# Substitutions in an antibody Fv directed at the CHD2 chromodomain

The surface covered by the binder combined acidic strands, a helical stretch bearing both hydrophobic side chains and lysines, and a loop presenting a phenylalanine. It belonged to the chromodomain of human chromodomain-helicase-DNA-binding protein 2 (CHD2), and the binder was an antibody Fv.

Target sequence: QIVERVIAVKTSKSTLGQTDFPAHSRKPAPSNEPEYLCKWMGLPYSECSWEDEALIGKKFQNCIDSFHSRNNSKTIPTR

Starting design: VH: QVQLVQSGAEVKKPGASVKVSCKAFGYTFTDYLIHWVRQAPGQGLEWVGWINPRTGNTNYAQKFQGRVTMTRDTSISTAYMELSRLRSDDTAVYYCARSNKPLGGRFIWGQGTMVTVSS VL: DIQMTQSPSSVSASVGDRVTIACRASESVDFRLNWYQQRPGKAPQLLIYAADTLKSGVPSRFSGSGSGTDFTLTINSLQPEDFATYYCQQVYSRHLTFGGGTKLEIK

In silico complex, binder last:
Amino acid sequence: QIVERVIAVKTSKSTLGQTDFPAHSRKPAPSNEPEYLCKWMGLPYSECSWEDEALIGKKFQNCIDSFHSRNNSKTIPTR
Amino acid sequence: QVQLVQSGAEVKKPGASVKVSCKAFGYTFTDYLIHWVRQAPGQGLEWVGWINPRTGNTNYAQKFQGRVTMTRDTSISTAYMELSRLRSDDTAVYYCARSNKPLGGRFIWGQGTMVTVSS
Amino acid sequence: DIQMTQSPSSVSASVGDRVTIACRASESVDFRLNWYQQRPGKAPQLLIYAADTLKSGVPSRFSGSGSGTDFTLTINSLQPEDFATYYCQQVYSRHLTFGGGTKLEIK
């Protein structure tokens, strides 16, 4: 599976693991775990999928970087 | 916060059916798959299948094909798993889990429902 | 279906030890591999996703590595609360599968 292009971003927040693991007495910070909408090489746009940054950043960081570069001077679309 | 709350423990006789419910809170129920996973006492995790709450489409592990039915009621954000023709080796904790994306991804688990099948 | 094989099935270790748990897939799952911790009587809890990424709030003594078919979970400086069973899970195929589990017992 090869990412052709990243076309959108969203952020998920999670607190599920914080109460199940021993930690210092301070409360944990909220987490941000970005997800990117990926267009796959050789597949139609109907097959795009949201993927964790941690996953696609391993081989396709260039696609993430290109997405941000394209959107750096623009308001993120809400359309 | 995202939470899945399951129905209470069940005790059944061999040959009966059981229907476990899983109510979703804190997110748009129809946006994410609901998976069902079971764990027999002292054993590992076994995937049973998933349901797409938006469409009602299902996908079952081959072992359960013909005995399991997964449904949902979107008006109350609740998924169901029904297992028929129960036998003693169906005794297990049954979990529902939401993935953070339509295929694969990270699970958020319900608390589990113990189903005991005994004479 | 993609078969997931964990080794060892159980391990005894002392507080402060470094423990390594292996997970092997019957075919490549790329980086789509999760690790879970399960305490007795509780639902599994996610530790690591995407093979090597710690879920927020997980202590840094946990780490994951690998890709394709061979994966490793490592616990550095084992703590008493790490006494649990650990599972790998492939999320590459539509038919998800889990490893058989590794029970970690503290001496």
């Amino acid at each position: 599976q090869i990412v052709e292009r990243v076309i959108a971003v969203k952020t998920s927040k999670s607190t599920l693991g914080q109460t199940d693991f021993p930690a210092h007495s301070r409360k944990p910070a909220p987490s941000n775990e970005p997800e990117y909408l990926c267009k796959w090489m050789g597949l139609p746009y109907s097959e795009c999928s949201w993927e964790d940054e941690a996953l696609i950043g391993k081989k396709f960081q260039n696609c993430i970087d290109s997405f941000h570069s394209r959107n750096n001077s623009k308001t993120i679309p809400t359309r | 916060q995202v939470q899945l709350v399951q129905s209470g423990a069940e005790v059944k006789k061999p040959g009966a059916s059981v229907k476990v419910s899983c109510k979703a809170f804190g997110y748009t129920f129809t946006d994410y798959l609901i998976h069902w996973v079971r764990q027999a006492p002292g054993q590992g995790l076994e995937w049973v299948g998933w349901i797409n709450p938006r469409t009602g489409n299902t996908n079952y592990a081959q072992k359960f094909q013909g005995r399991v039915t997964m449904t949902r009621d979107t008006s109350i954000s609740t998924a169901y798993m029904e297992l028929s023709r129960l036998r003693s080796d169906d005794t297990a904790v049954y979990y529902c889990a939401r993935s953070n994306k339509p295929l694969g991804g990270r699970f958020i688990w319900g608390q589990g429902t113990m189903v005991t099948v005994s004479s | 279906d993609i078969q997931m094989t964990q080794s060892p099935s159980s391990v005894s270790a002392s507080v402060g030890d470094r423990v390594t748990i292996a997970c092997r897939a019957s075919e490549s799952v790329d980086f789509r591999l999760n690790w879970y911790q399960q305490r007795p009587g509780k639902a599994p809890q996610l530790l690591i996703y995407a093979a090597d990424t710690l879920k927020s709030g997980v202590p840094s003594r946990f780490s994951g590595s690998g890709s394709g078919t061979d994966f490793t979970l490592t616990i550095n400086s084992l703590q008493p609360e790490d006494f649990a069973t650990y599972y790998c899970q492939q999320v590459y195929s539509r038919h998800l599968t889990f490893g058989g589990g590794t029970k970690l017992e503290i001496k």

Residues are numbered sequentially along each chain, with the binder's marked heavy or light. At the outset, heavy R106 paired with target E33 and D52, the light-chain loops lay against the helical stretch, and the light framework surrounded target F21. Each step altered the best design so far, the incumbent, and was compared with it. All structures and all gains or losses in binding came from computation, and none from experiment.

## Step 1: heavy N100Q, heavy L103S and light F31Y

In CDR-H3, heavy N100 only grazed target E35 and D52, and heavy L103 had no regular partner, while light F31 rested on target K58. Predicted binding was stronger, and all three substitutions entered the incumbent. Heavy Q100 hydrogen-bonded to target D52, heavy S103 remained free, and light Y31 kept the lysine contact. Glutamine's extra methylene may have brought its amide within reach, although its contribution was not isolated.

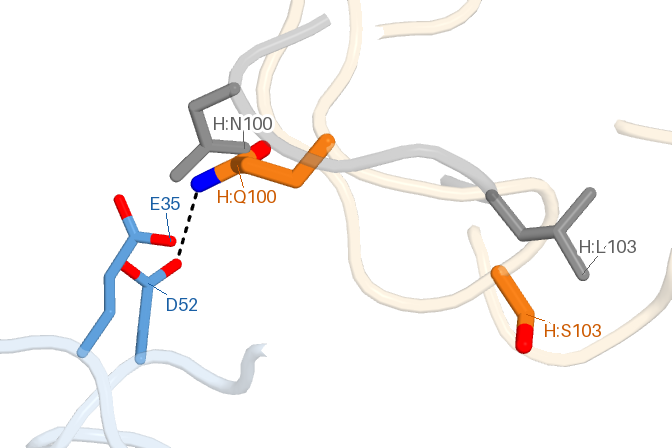
Heavy N100Q and L103S near target E35 and D52, with old side chains gray, new ones orange and target residues blue. Throughout, dashed lines are the polar contacts of just the one model drawn; the text follows the consensus of the predictions, so the two can differ.

## Step 2: light Y31N, T53N and S93N

Light Y31 lay against target K58 and light T53 against target A54, whereas light S93 made no lasting contact. With asparagine at all three, predicted binding was far weaker, and the incumbent stood. The complex could not be modelled reliably, so a loss of nonpolar packing against the helix remained a conjecture.

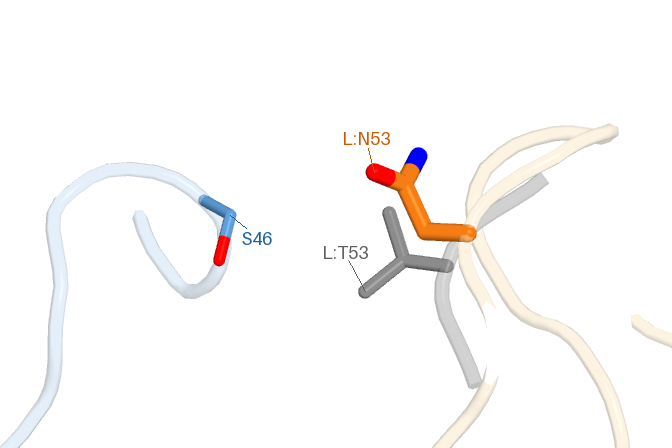
Light T53N and target S46, with the old binder superimposed on the new pose.

## Step 3: heavy K101W and light T53M

Heavy K101 formed a salt bridge with target E51, and light T53 touched target A54. Replacing them weakened predicted binding, and neither substitution was kept. Heavy W101 made a backbone hydrogen bond to target S49, and light M53 still met target A54, although light A50 no longer did. The missing charge pair and the disturbed packing were both plausible costs.

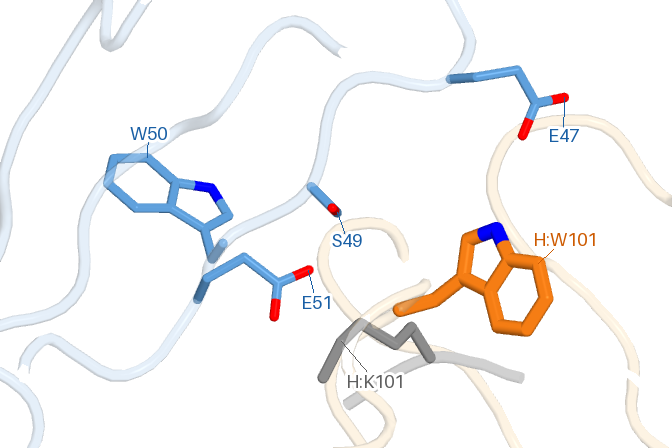
Heavy K101W beside target E47, S49, W50 and E51.

## Step 4: heavy L33R and light Y31D

Heavy L33, in CDR-H1, had no consistent contact with the target, while light Y31 leaned on target K58. The variant was predicted to bind far more weakly and was discarded. No dependable arrangement of the complex emerged, leaving it unclear whether either new charge or the lost ring was responsible.

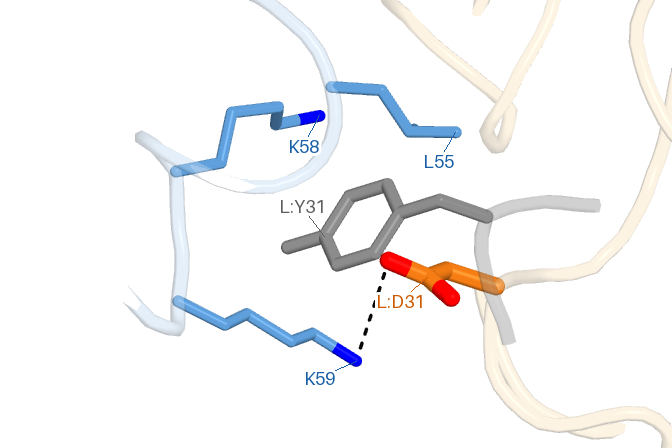
Light Y31D with target L55, K58 and K59.

## Step 5: light R94M

Light R94 sat in CDR-L3 without a stable partner on the target. Methionine gave weaker predicted binding, so arginine stayed. Light M94 was equally unengaged, and elsewhere contacts were both gained and lost. They offered no clear explanation.

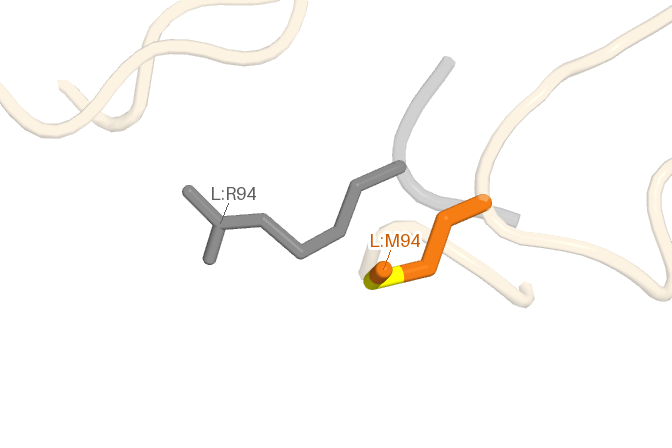
Light R94M, with no target residue near enough to be drawn.

## Step 6: heavy K101R, light Y31W and light R32F

Heavy K101 and light R32 both formed salt bridges with target E51. Light R32 also touched target L55, and light Y31 touched target K58. Predicted binding weakened, leaving the incumbent in place. Heavy R101 preserved its bridge and light W31 spread across target L55, K58 and K59, but light F32 kept only the leucine contact, and light D30 lost its bridge to target K59. The added aromatic packing apparently failed to repay the lost charge pairs.

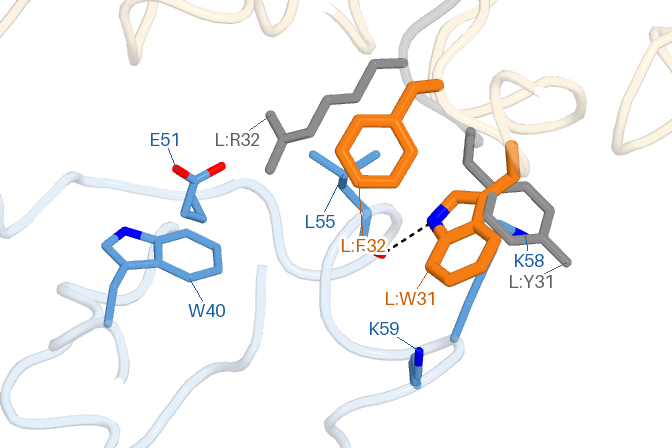
Light Y31W and R32F among target W40, E51, L55, K58 and K59.

## Step 7: light R32H

Here light R32, the CDR-L1 partner of target E51 and L55, was replaced alone. The result was weaker predicted binding, and arginine was retained. Histidine still touched target L55 but formed no salt bridge, and the binder shifted, losing light framework contacts with target Q18, D20 and F21. Like phenylalanine, it probably lacked the reach and charge to engage the glutamate.

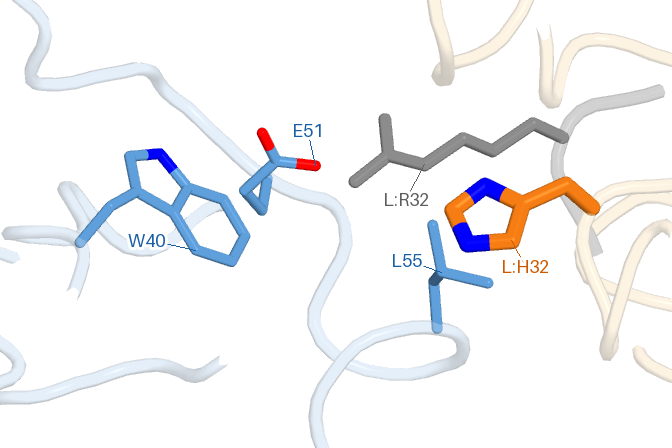
Light R32H near target W40, E51 and L55.

## Step 8: heavy Y32T, light D30W and light A50Y

Heavy Y32 skirted target K10 and E35, light D30 paired with target K59, and light A50 fitted against target A54 and L55. Predicted binding became much weaker, and the substitutions were dropped. The modelled placement was too uncertain to assign contacts. Crowding by tyrosine at the small alanine's site, or removal of the acidic partner for lysine, might have contributed.

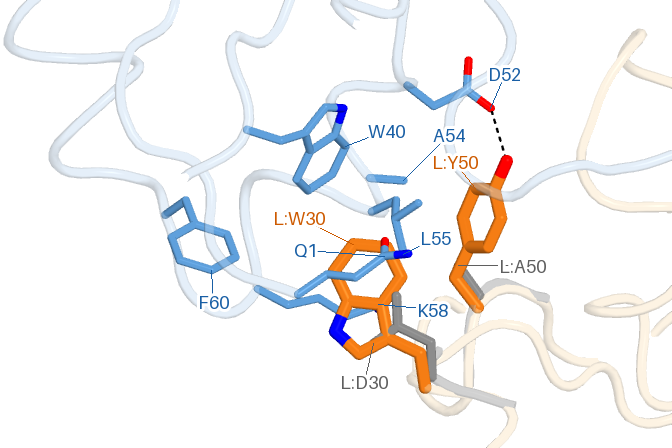
Light A50Y and D30W with target residues including A54, L55 and K58, the old binder overlaid on the new pose.

## Step 9: heavy Y32H and light S56Q

Both residues made only glancing contacts, heavy Y32 with target K10 and E35, and light S56 with target S14, A29, S31 and E33. Predicted binding was essentially unchanged, and the incumbent remained. Heavy H32 stayed peripheral, while light Q56 gained packing and a backbone hydrogen bond with target E33. The binder also moved and shed light framework contacts, perhaps cancelling that gain.

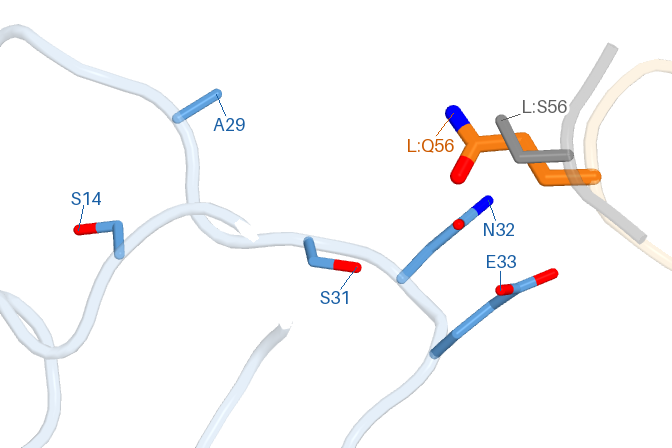
Light S56Q beside target S14, A29, S31, N32 and E33.

## Step 10: heavy P102R

Heavy P102 lay within CDR-H3 and made no sustained contact with the target. Arginine made predicted binding far stronger, and this variant became the incumbent. Heavy R102 packed against target W40, formed a salt bridge with target E47 and made a backbone hydrogen bond to target E51. Nearby, heavy Q100 gained a hydrogen bond to target E35, and heavy S103 a backbone bond to target E51.

The gain probably had two sources. Arginine supplied a long, charged side chain suited to a tryptophan beside a glutamate, while removing proline freed a backbone NH and may have let the loop settle against the strand.

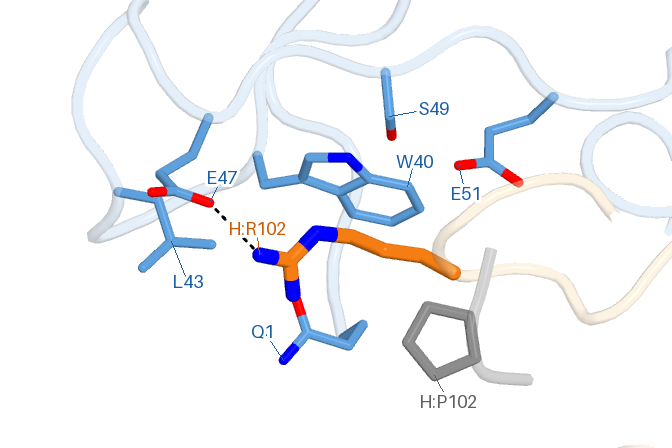
Heavy P102R with target residues including W40, E47 and E51, the old binder superimposed on the new pose.

## Step 11: heavy R54Y, Q100N and R102Y

Heavy R54 brushed target S46, heavy Q100 bonded to target E35 and D52, and heavy R102 engaged target W40, E47 and E51. The combination left predicted binding about level and was not adopted. Heavy Y54 remained marginal, and heavy N100 exchanged the bond to target D52 for one to the backbone of target W50. Heavy Y102 retained the tryptophan packing and backbone bond and hydrogen-bonded to target E47, so the rearranged network may have roughly matched the old one.

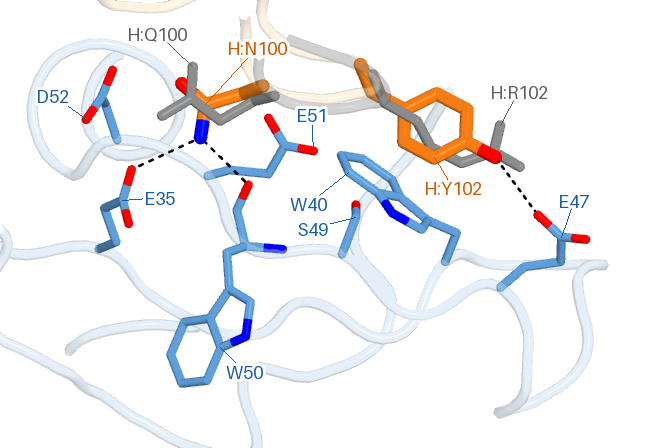
Heavy R102Y and Q100N among target residues including E35, W40, E47, W50 and D52.

## Step 12: heavy R106Y and light Y31Q

Heavy R106 held target E33 and D52 through salt bridges, hydrogen bonds and packing, and light Y31 contacted target K58. Little changed in predicted binding, so the incumbent was kept. Heavy Y106 retained only packing with target D52, and light Q31 still met the lysine. New contacts elsewhere, including those of heavy V2 with target S14, may have offset the losses.

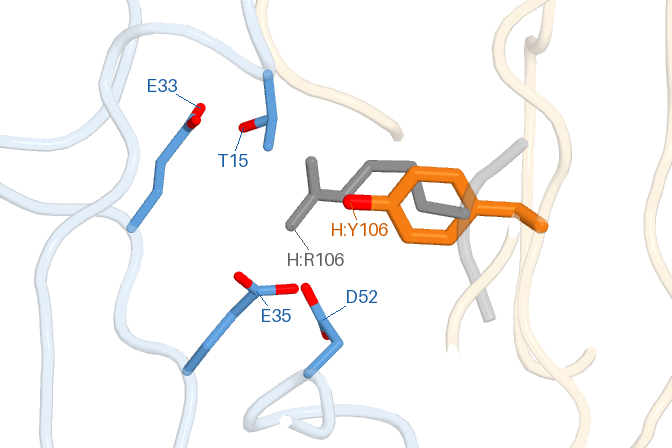
Heavy R106Y near target T15, E33, E35 and D52.

## Step 13: heavy K101Y and light D52E

Heavy K101 now rested against target S49, while light D52 formed a salt bridge with target K58. This pair of substitutions weakened predicted binding and was set aside. Both contacts survived, but heavy R102 lost its bridge to target E47 and heavy Q100 its packing with target E51, suggesting an indirect cost through CDR-H3.

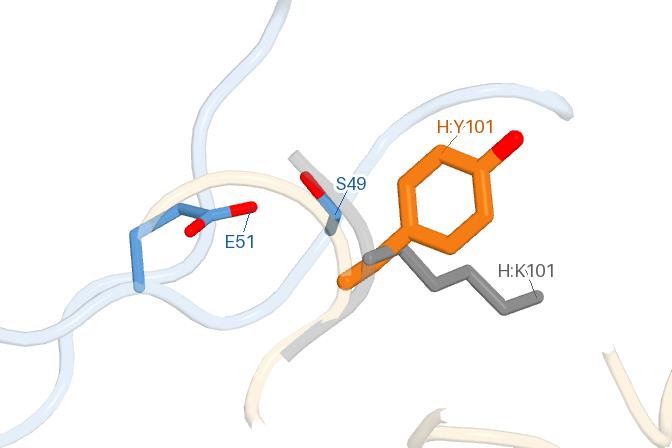
Heavy K101Y beside target S49 and E51.

## Step 14: heavy R102L

Heavy R102 spanned target W40 and E47, with a backbone bond to target E51. With leucine, predicted binding was weaker, and the incumbent held. Heavy L102 preserved the tryptophan packing and backbone bond but could not pair with target E47, which implied that arginine contributed more than nonpolar bulk.

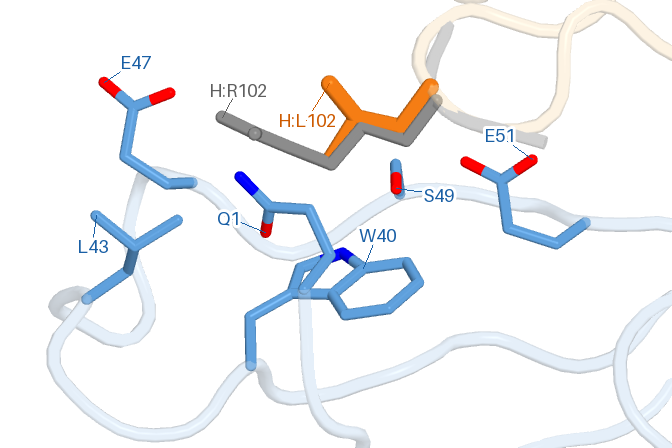
Heavy R102L with target Q1, W40, L43, E47, S49 and E51.

## Step 15: heavy R102Y

The same arginine, still engaging target W40, E47 and E51, was next changed to tyrosine alone. Predicted binding was weaker, and arginine was carried forward. Heavy Y102 packed against target Q1 and W40 and kept the backbone bond, but made no bond to target E47. Loss of that interaction was the likely cost, and the accompanying substitutions in step 11 may have compensated for the tyrosine.

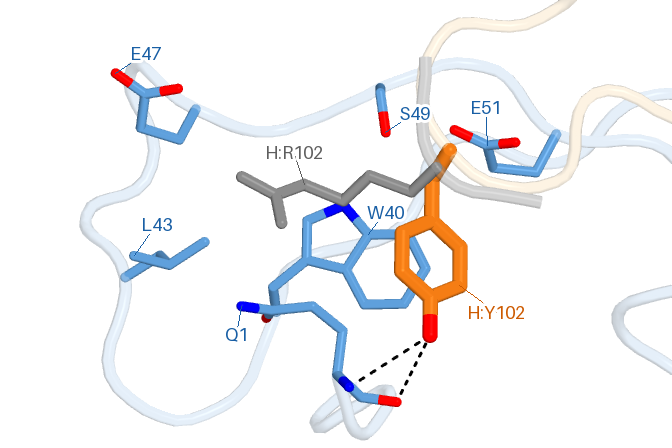
Heavy R102Y with target Q1, W40, L43, E47, S49 and E51.

## Step 16: heavy S103L and light Y31F

Heavy S103 by now hydrogen-bonded to target E51 and touched target L55, while light Y31 remained on target K58. Restoring both starting residues strengthened predicted binding and gave a new incumbent. Heavy L103 kept the backbone bond and packed against target W40, E51, L55 and I56, and light F31 preserved the lysine contact. Leucine, initially unengaged, probably reached this hydrophobic patch because the neighbouring proline was gone, although the two reversions were not tested separately.

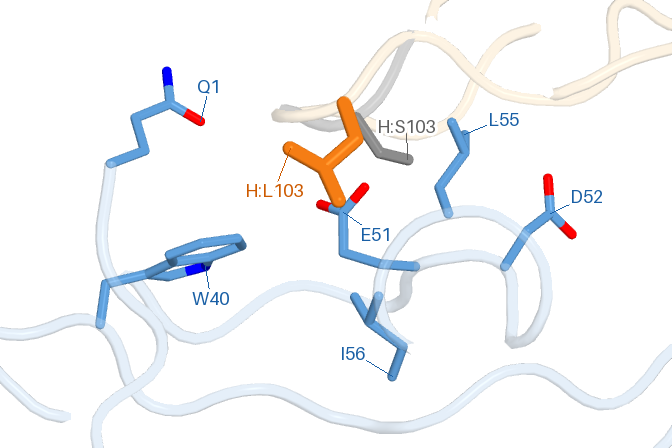
Heavy S103L among target Q1, W40, E51, D52, L55 and I56.

## The final design: heavy N100Q and P102R

The design from step 16 was the best overall. It differed from the start only by heavy N100Q and P102R, yet had far stronger predicted binding and a confidently modelled interface.

Final design: VH: QVQLVQSGAEVKKPGASVKVSCKAFGYTFTDYLIHWVRQAPGQGLEWVGWINPRTGNTNYAQKFQGRVTMTRDTSISTAYMELSRLRSDDTAVYYCARSQKRLGGRFIWGQGTMVTVSS VL: DIQMTQSPSSVSASVGDRVTIACRASESVDFRLNWYQQRPGKAPQLLIYAADTLKSGVPSRFSGSGSGTDFTLTINSLQPEDFATYYCQQVYSRHLTFGGGTKLEIK

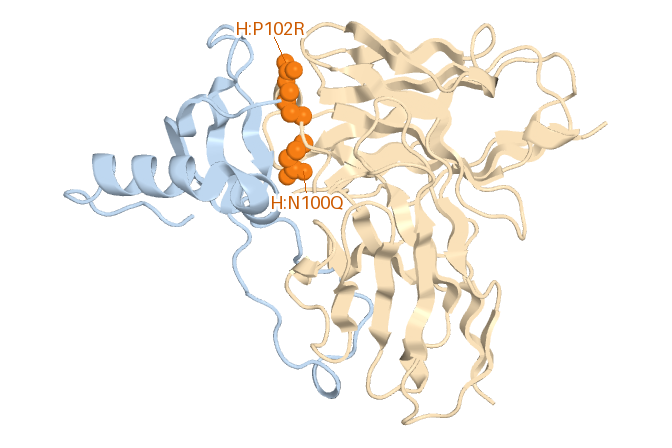
The whole final complex, with the target pale blue, the binder pale orange and side chains differing from the start as orange spheres.

## What the target asked of a binder

The predictions favored a CDR-H3 that engaged both the acidic strands and the adjoining hydrophobic patch. The clearest preference was for arginine at heavy 102, reaching target W40 and E47. Less directly, they supported leucine at heavy 103 against target W40, L55 and I56, and an amide at heavy 100 near target E35 and D52. Heavy R106 added salt bridges, although one combination tolerated tyrosine there.

On the light chain, the predictions favored arginine at 32, which had paired with target E51. The best design also kept aspartates at light 30 and 52 opposite target K59 and K58, phenylalanine at light 31, small residues at light 50 and 53 against target A54, and a hydrophobic framework around target F21.

The choices to avoid were proline at heavy 102, leucine or tyrosine as lone replacements for its arginine, histidine at light 32 and methionine at light 94. Aromatics at heavy 101, asparagine or aspartate at light 31, and bulky residues at light 30 and 50 also accompanied weaker predicted binding, but were tested only in combination.